# Fitting a minibinder to adenosylcobinamide kinase

This site on adenosylcobinamide kinase posed a mixed chemical problem. Aromatic side chains lay among charged residues and polar loops, so a binder had to cover nonpolar surface while finding partners for the polar groups it took away from water.

Target sequence: MTVYKPTRVDTRPVRAIVLGGARSGKSTWAESRVSTFPEVTYVATSARNPDDPEWEERIRIHQARRPASWTTEETLDIAGVLLDRKDSPVLVDCLGVWITRILDETGAWTGEDGWQDAVRSRVDELVDAVHRTTRELVLVSNEVGMGVVPETPAGRIFRDELGRLNAAVAAACDEVWVCVAGIPKRWA

Starting binder, 90 residues: SNAAFEKEAEKLIKKVRSMNRDEKLKFASRIASNEKKYKEFIDILEKMEKSKYGSKELKKGVEELKYFKEELEVEVFARYVMFFMYAYLR

Folding the sequences together gives this model.
Amino acid sequence: MTVYKPTRVDTRPVRAIVLGGARSGKSTWAESRVSTFPEVTYVATSARNPDDPEWEERIRIHQARRPASWTTEETLDIAGVLLDRKDSPVLVDCLGVWITRILDETGAWTGEDGWQDAVRSRVDELVDAVHRTTRELVLVSNEVGMGVVPETPAGRIFRDELGRLNAAVAAACDEVWVCVAGIPKRWA
Amino acid sequence: SNAAFEKEAEKLIKKVRSMNRDEKLKFASRIASNEKKYKEFIDILEKMEKSKYGSKELKKGVEELKYFKEELEVEVFARYVMFFMYAYLR
């Protein structure tokens, strides 16, 4: 026996989450992170609002600034995209919008029966997909850390569910980044 | 005055009560995406705080709303505004 085990090449895809406030530079960092690849799948979690031209114009402006070579998927089925048989990197922007749309769909703000289990099922599906994906991955999310403690039911639900989501996804990622005032720092 | 503030508060509450869920989300989205609409909304809420519709809970809710305006992406903030409306403007 002359060789037992070859050394694994450390070029495997990296899964990263970047956290920050609204104008933190987190999206710019995420875009820069994947910009070296010829193709990128951009997952846009924003809802369309065709009755609001200003809302639609914001979406259009965001699309126009992205490279034409990137493919945009407007979907909440992030897990489906991550487990696709494609090789290109995935950029998800953003989980903050994603979780609020899931909360909306489940009736969380009115306490609809089973909303917590429904949200958990969607988060578990996403986290499983992050664990299993073989694609380079960057997920953008909101960080709501050092602020006023929410006193409203909506504020508590939002902070708790976003925090729970961020923690679960971060635990499944290889890298955790935080952007503050345009400065990215690796936290883990 | 309190009477003028109460009229503005009542107008807002009546408007919001007449909206279904989709209408509330569209209204909230407009507030989130338009600075003038946002400032008008906050102005009415602050008048509401000083009227018979005011409460300690409303005051804290408005403080929280202002905080999230600066911390959240527009679409996330829009849904937070809608949740605020369900809590305080029903």

All structures and binding outcomes here were predicted, not measured. Each trial mutated the working design, the best binder up to that point. Mutated residues belong to the binder, and their contact partners to the target.

## Helix 5 and its neighbors

Trial 1 made Asn34Gln/Glu75Asp. Asn34 had hydrogen-bonded to target Glu54, while Glu75 had bonded to Ser46 and the Ala47 backbone and touched Trp55 and Val97. The predicted effect on affinity was strongly detrimental. No reliable pose emerged, though a shorter acid may have failed to reach its partners.

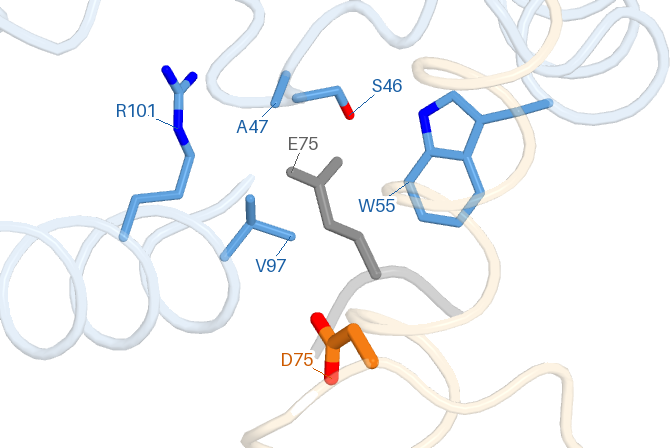
Glu75Asp laid onto the earlier pose near Ser46 and Trp55, with the old side chain gray, the new one orange and target residues blue. Throughout, dashed lines are the polar contacts of just the one model drawn; the text goes by what most predictions agree on, which may be fewer bonds.

Trial 2 tested Glu73Asp/Phe83Met. Glu73 had touched target Ala22 and paired with target Lys26, and Phe83 had rested against Trp109 and Ala154. The pair left an about equally good binder in the model and was not kept. The salt bridge and both contacts of position 83 survived, probably explaining the tolerance.

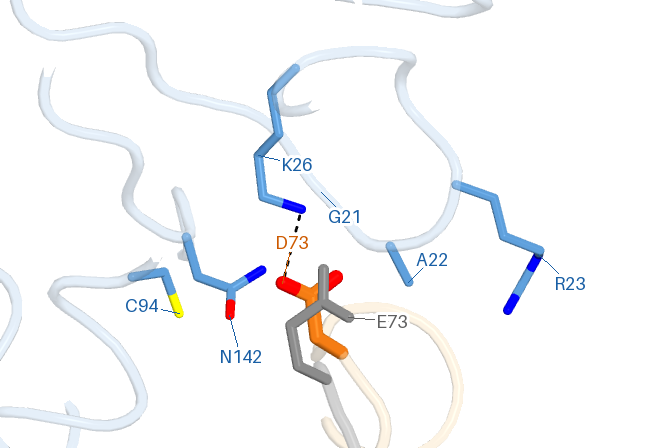
Glu73Asp near target Ala22 and Lys26.

Trial 3 introduced Glu64Trp/Arg79Asp. Glu64 had hydrogen-bonded to target Thr152 and the Glu151 backbone, and Arg79 had paired with Asp104. Against the working design, predicted binding was greatly diminished. The binder could not be placed reliably. Tryptophan presumably could not replace the hydrogen-bond acceptor, and Asp79 may have repelled Asp104.

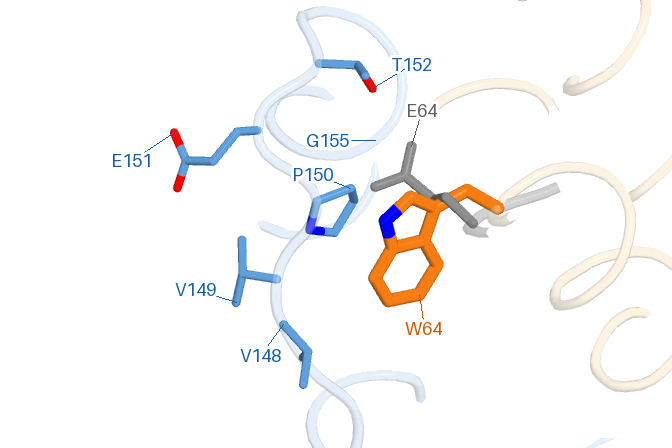
Glu64Trp beside target Pro150, Glu151 and Thr152.

Trial 4, Leu72Val/Glu75Gln, changed a leucine touching target Phe158 and the glutamate bonded to Ser46. The computed effect on affinity was severely detrimental. Without a trustworthy pose, lost reach at 72 and lost charge at 75 remained only possible causes.

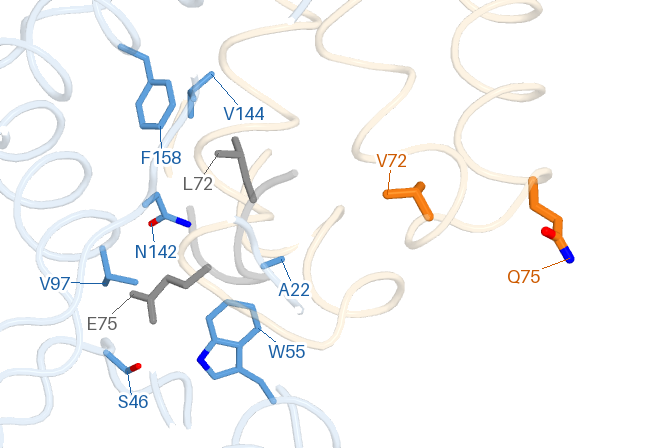
Leu72Val/Glu75Gln laid onto the earlier pose near target Ser46, Trp55 and Phe158.

## Around target Trp55 and Phe158

Trial 5 made Leu25Phe/Val76Leu. Leu25 had only grazed target Asp104, whereas Val76 had sat against Gly96, Val97, Thr100 and Phe158. The result was a far stronger predicted binder, which became the working design. Phe25 reached Ala47 and Trp55, and Leu76 extended to Asn142. Both larger side chains plausibly filled space better, but their contributions could not be separated.

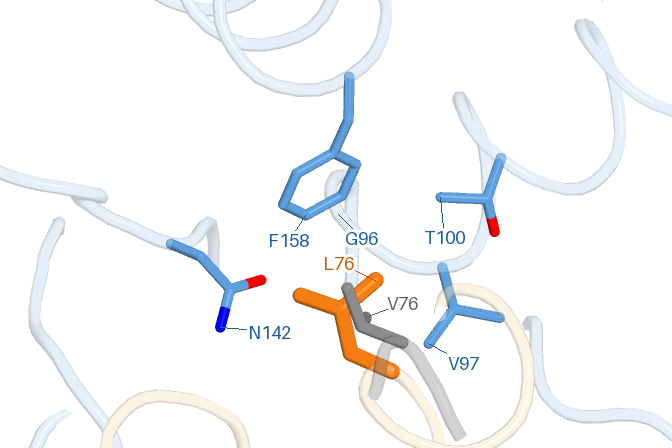
Val76Leu among target Val97, Asn142 and Phe158.

Trial 6 tested Phe68Tyr/Phe83Met. Phe68 had contacted target Val144 and Phe158, and Phe83 had met Thr100, Trp109 and Phe158. Compared with the working design, modelled binding improved, and both mutations were carried forward. Tyr68 lay against Pro150 and Phe158, and Met83 against Trp109 and Ala154. Phe83Met had brought no gain in trial 2, hinting that the tyrosine mattered, although the backgrounds differed.

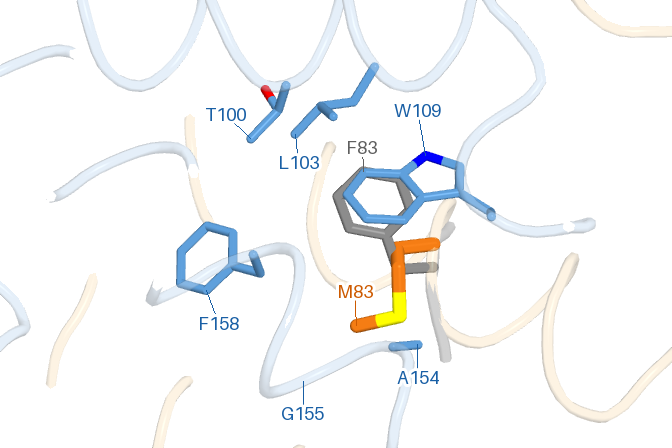
Phe83Met beside target Trp109 and Ala154.

Trial 7 introduced Arg21Glu/Val74Phe. Arg21 had formed a salt bridge with target Asp104, and Val74 had touched Trp55 and Arg58. The expected effect on affinity was detrimental. Phe74 added a contact with Ile59, but Glu21 put negative charge beside Asp104, which may have outweighed the extra packing.

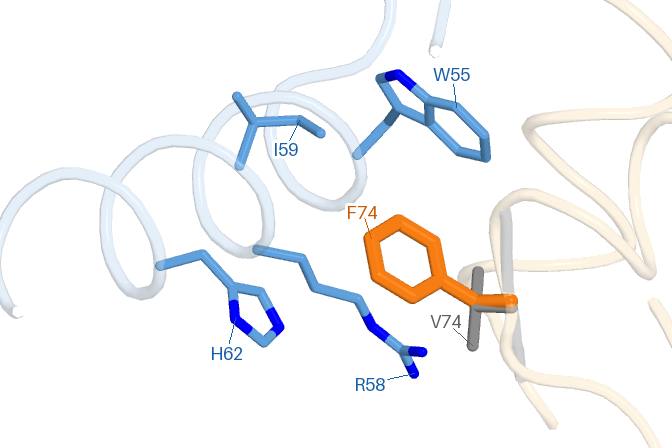
Val74Phe near target Trp55, Arg58 and Ile59.

Trial 8 made Ser29Arg/Tyr80Leu. Ser29 had bonded to target Asn49 and touched Trp55, while Tyr80 had leaned on Phe158. This left a weaker predicted binder. Arg29 paired with Asp52 and Leu80 still met Phe158, but binder Lys26 lost its bridge to Asp51. One salt bridge may simply have displaced another.

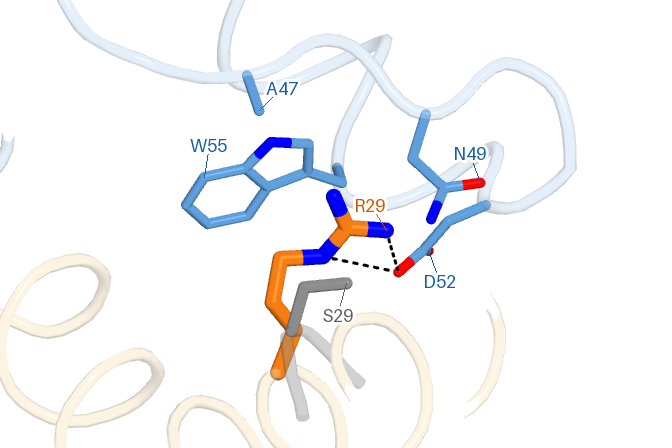
Ser29Arg near target Asn49, Asp52 and Trp55.

Trial 9 tested Glu73Tyr/Tyr86Gly. Glu73 had engaged target Lys26 and Asn142, and Tyr86 had covered Trp109 and Thr110. Relative to the working design, computed binding fell sharply. No dependable pose was found. Losing the charge at 73 or placing flexible glycine in a helix could each have contributed.

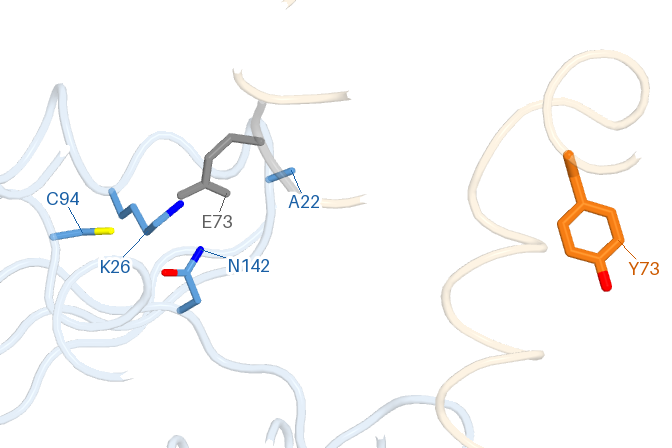
Glu73Tyr laid onto the earlier pose near target Lys26 and Asn142.

Trial 10, Ser29Ala/Arg79Tyr, replaced the serine bonded to target Asn49 and an arginine lying against Thr100 and the like-charged Arg101. The predicted effect on affinity was strongly detrimental. Both replacements kept their packing, but the Asn49 hydrogen bond disappeared, as did binder Glu75's bridge to Arg58. Those losses perhaps exceeded any relief from repulsion.

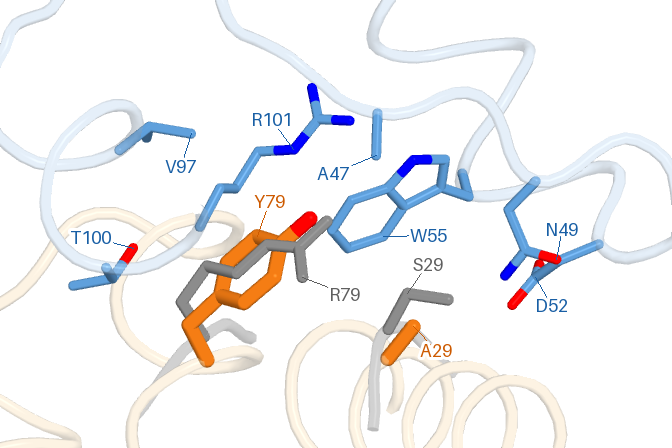
Ser29Ala/Arg79Tyr with target Asn49, Trp55 and Arg101.

Trial 11 made Phe25Leu/Lys60Tyr. Phe25 had rested on target Ala47 and Trp55, and Lys60 had paired with Glu151. The binder came out weaker in the model. Leu25 only brushed Ala47 and Asn49, and Tyr60 touched Glu151 without a salt bridge. Either loss could have been responsible.

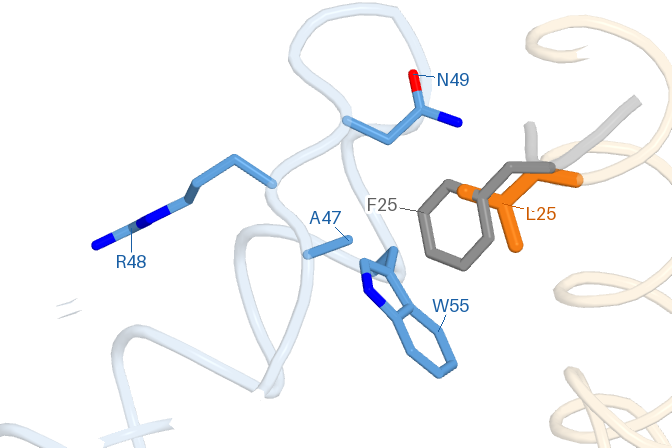
Phe25Leu near target Ala47 and Trp55.

## Charged partners and the Trp109 patch

Trial 12 introduced Glu73Met/Met83Glu. Glu73 had bonded to target Lys26 and Asn142, and Met83 had contacted Trp109 and Ala154. Against the working design, predicted binding was much diminished. The pose shifted, Met73 made almost no contact, and Glu83 kept only Trp109. A nonpolar residue among polar partners and an acid on nonpolar surface both looked mismatched.

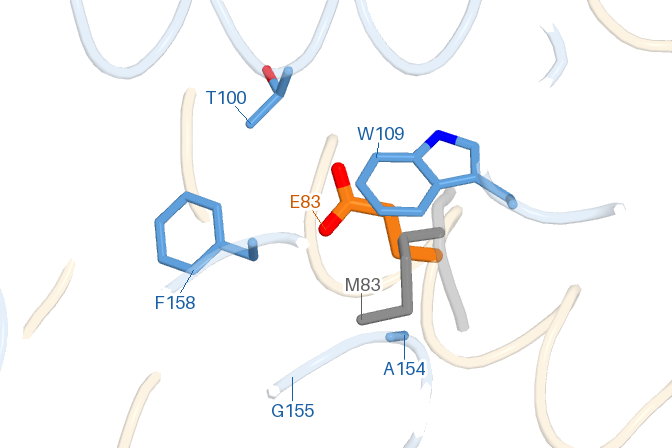
Met83Glu beside target Trp109 and Ala154.

Trial 13 tested Ser29Phe/Glu75His. Both old residues had touched target Trp55, with Ser29 bonded to Asn49 and Glu75 paired with Arg58. The modelled effect on affinity was severely detrimental. Both rings met Trp55 and Phe29 reached Arg58, but packing apparently could not replace the lost polar bonds.

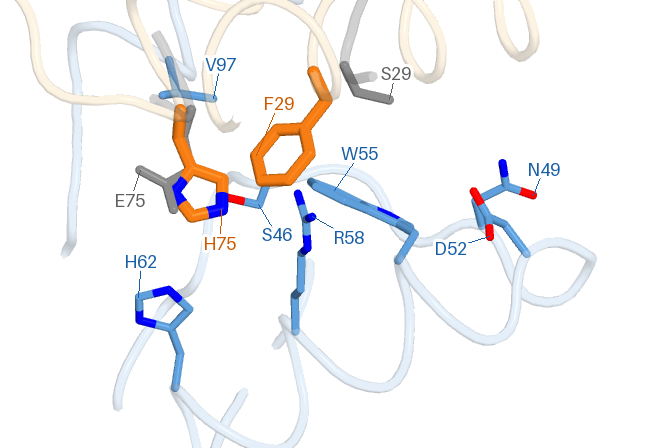
Ser29Phe/Glu75His around target Trp55 and Arg58.

Trial 14 made Arg21Tyr/Glu57Asp. Arg21 had paired with target Asp104, while Glu57 had scarcely reached Thr152. The predicted binder was about as good as before, and the working design stood. Tyr21 hydrogen-bonded to Asp104 and binder Arg79 regained its bridge there, possibly compensating. Asp57 remained peripheral.

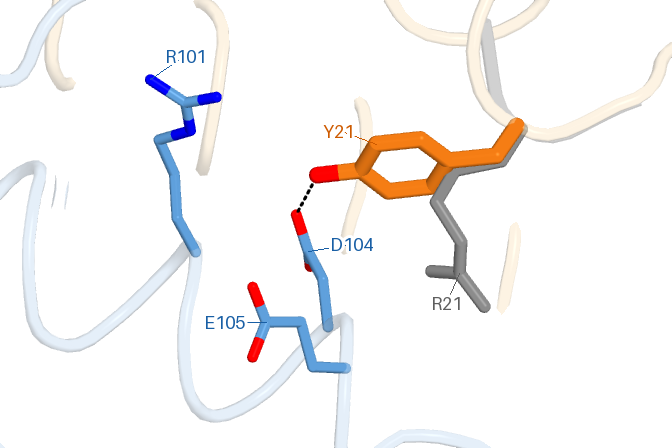
Arg21Tyr beside target Asp104.

Trial 15 introduced Glu70Arg/Ala78Leu. The Glu70 backbone had bonded to target Arg23, and Ala78 had sat against Trp55. Judged against the working design, computed binding dropped steeply. Arg70 hardly met Arg23, while Leu78 stayed on Trp55 and binder Ser29 lost contact with that ring. Charge repulsion and crowding were both plausible.

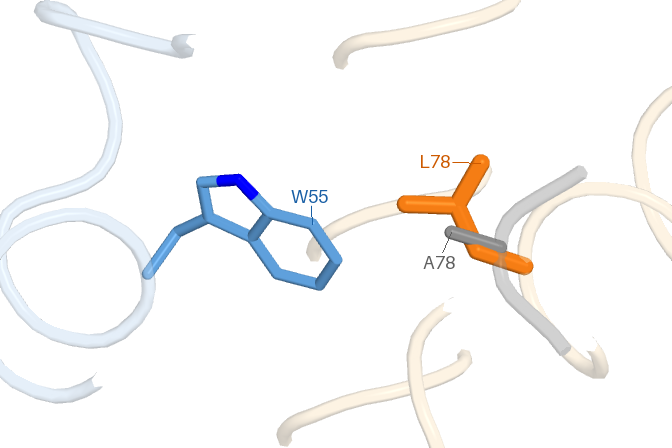
Ala78Leu against target Trp55.

Trial 16, Phe25Leu/Met83Phe, restored two starting residues. Phe25 had contacted target Ala47 and Trp55, and Met83 had met Trp109 and Ala154. The expected effect on affinity was strongly detrimental. Phe83 kept both partners and added Ile157, but Leu25 had no stable contact. Together with trial 11, this suggested that the ring at 25 mattered, without isolating it.

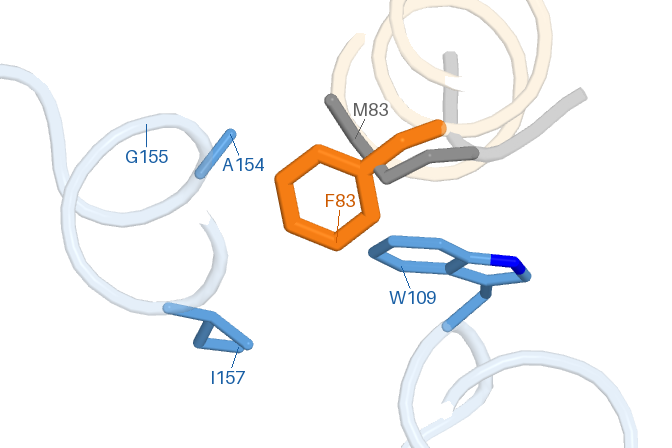
Met83Phe near target Trp109, Ala154 and Ile157.

## The target loops at Asp51 and Pro150

Trial 17 made Lys26Arg/Tyr68Phe. Binder Lys26 had paired with target Asp51 and bonded through its backbone to Asn49, and Tyr68 had touched Pro150 and Phe158. This left a far weaker predicted binder. Arg26 kept the bridge and Phe68 the packing, although backbone bonds from binder positions 26 and 70 were lost. These modest changes did not explain so large a drop.

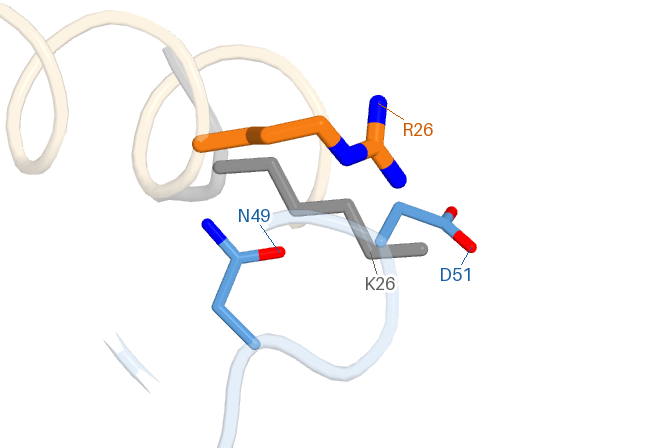
Binder Lys26Arg near target Asn49 and Asp51.

Trial 18 tested Glu64Asp/Leu76Pro. Glu64 had held the target loop from Pro150 to Thr152, and Leu76 had nestled among Gly96, Val97, Thr100, Asn142 and Phe158. Compared with the working design, modelled binding was greatly diminished. Asp64 retained part of its network, but Pro76 touched only Val97. Proline probably left space unfilled and may have strained the helix.

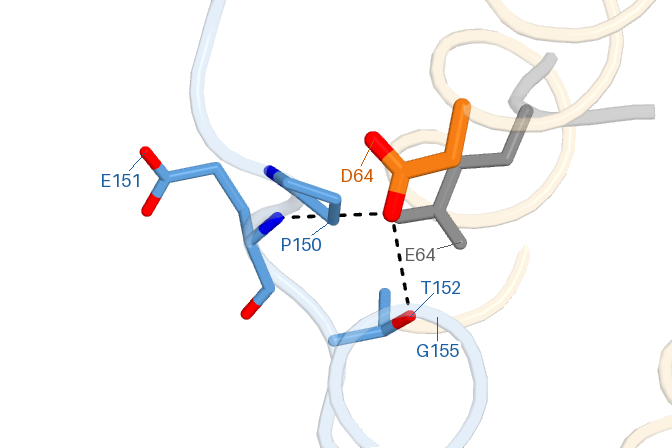
Glu64Asp beside target Pro150, Glu151 and Thr152.

## The whole interface

The best design came from trial 6. It carried Leu25Phe/Phe68Tyr/Val76Leu/Phe83Met and was predicted to bind far better than the start.

Final sequence: SNAAFEKEAEKLIKKVRSMNRDEKFKFASRIASNEKKYKEFIDILEKMEKSKYGSKELKKGVEELKYYKEELEVELFARYVMMFMYAYLR

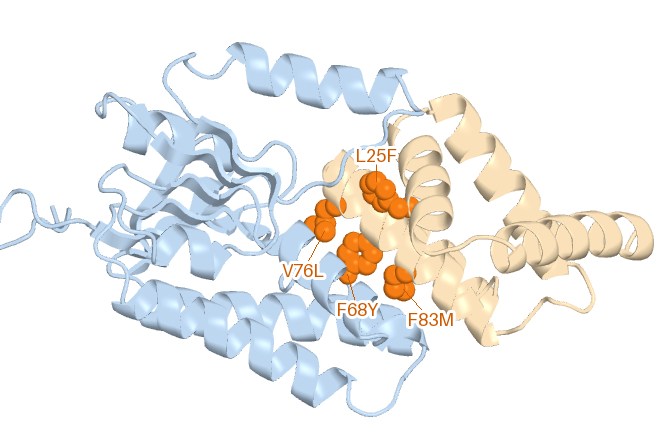
The final complex, with the target pale blue, the binder pale orange and side chains that differ from the start as orange spheres.

The predictions favored well-fitted nonpolar packing: phenylalanine at binder position 25 against target Trp55, leucine at 76 between Val97 and Phe158, tyrosine at 68 by Pro150, and methionine at 83 on Trp109. Around these, they favored Glu75 near target Ser46 and Arg58, an acid at 73 facing target Lys26, Glu64 on the target's Thr152 loop, and binder Lys26 and Ser29 along its Asn49 loop. Position 21 tolerated arginine or tyrosine opposite target Asp104.

Because mutations came in pairs, each preference remained an inference. The predictions disfavored variants that put acids beside target Asp104 or Trp109, added bulk at binder positions 29 or 78, introduced proline or glycine into helix 5, or replaced Glu75, even conservatively.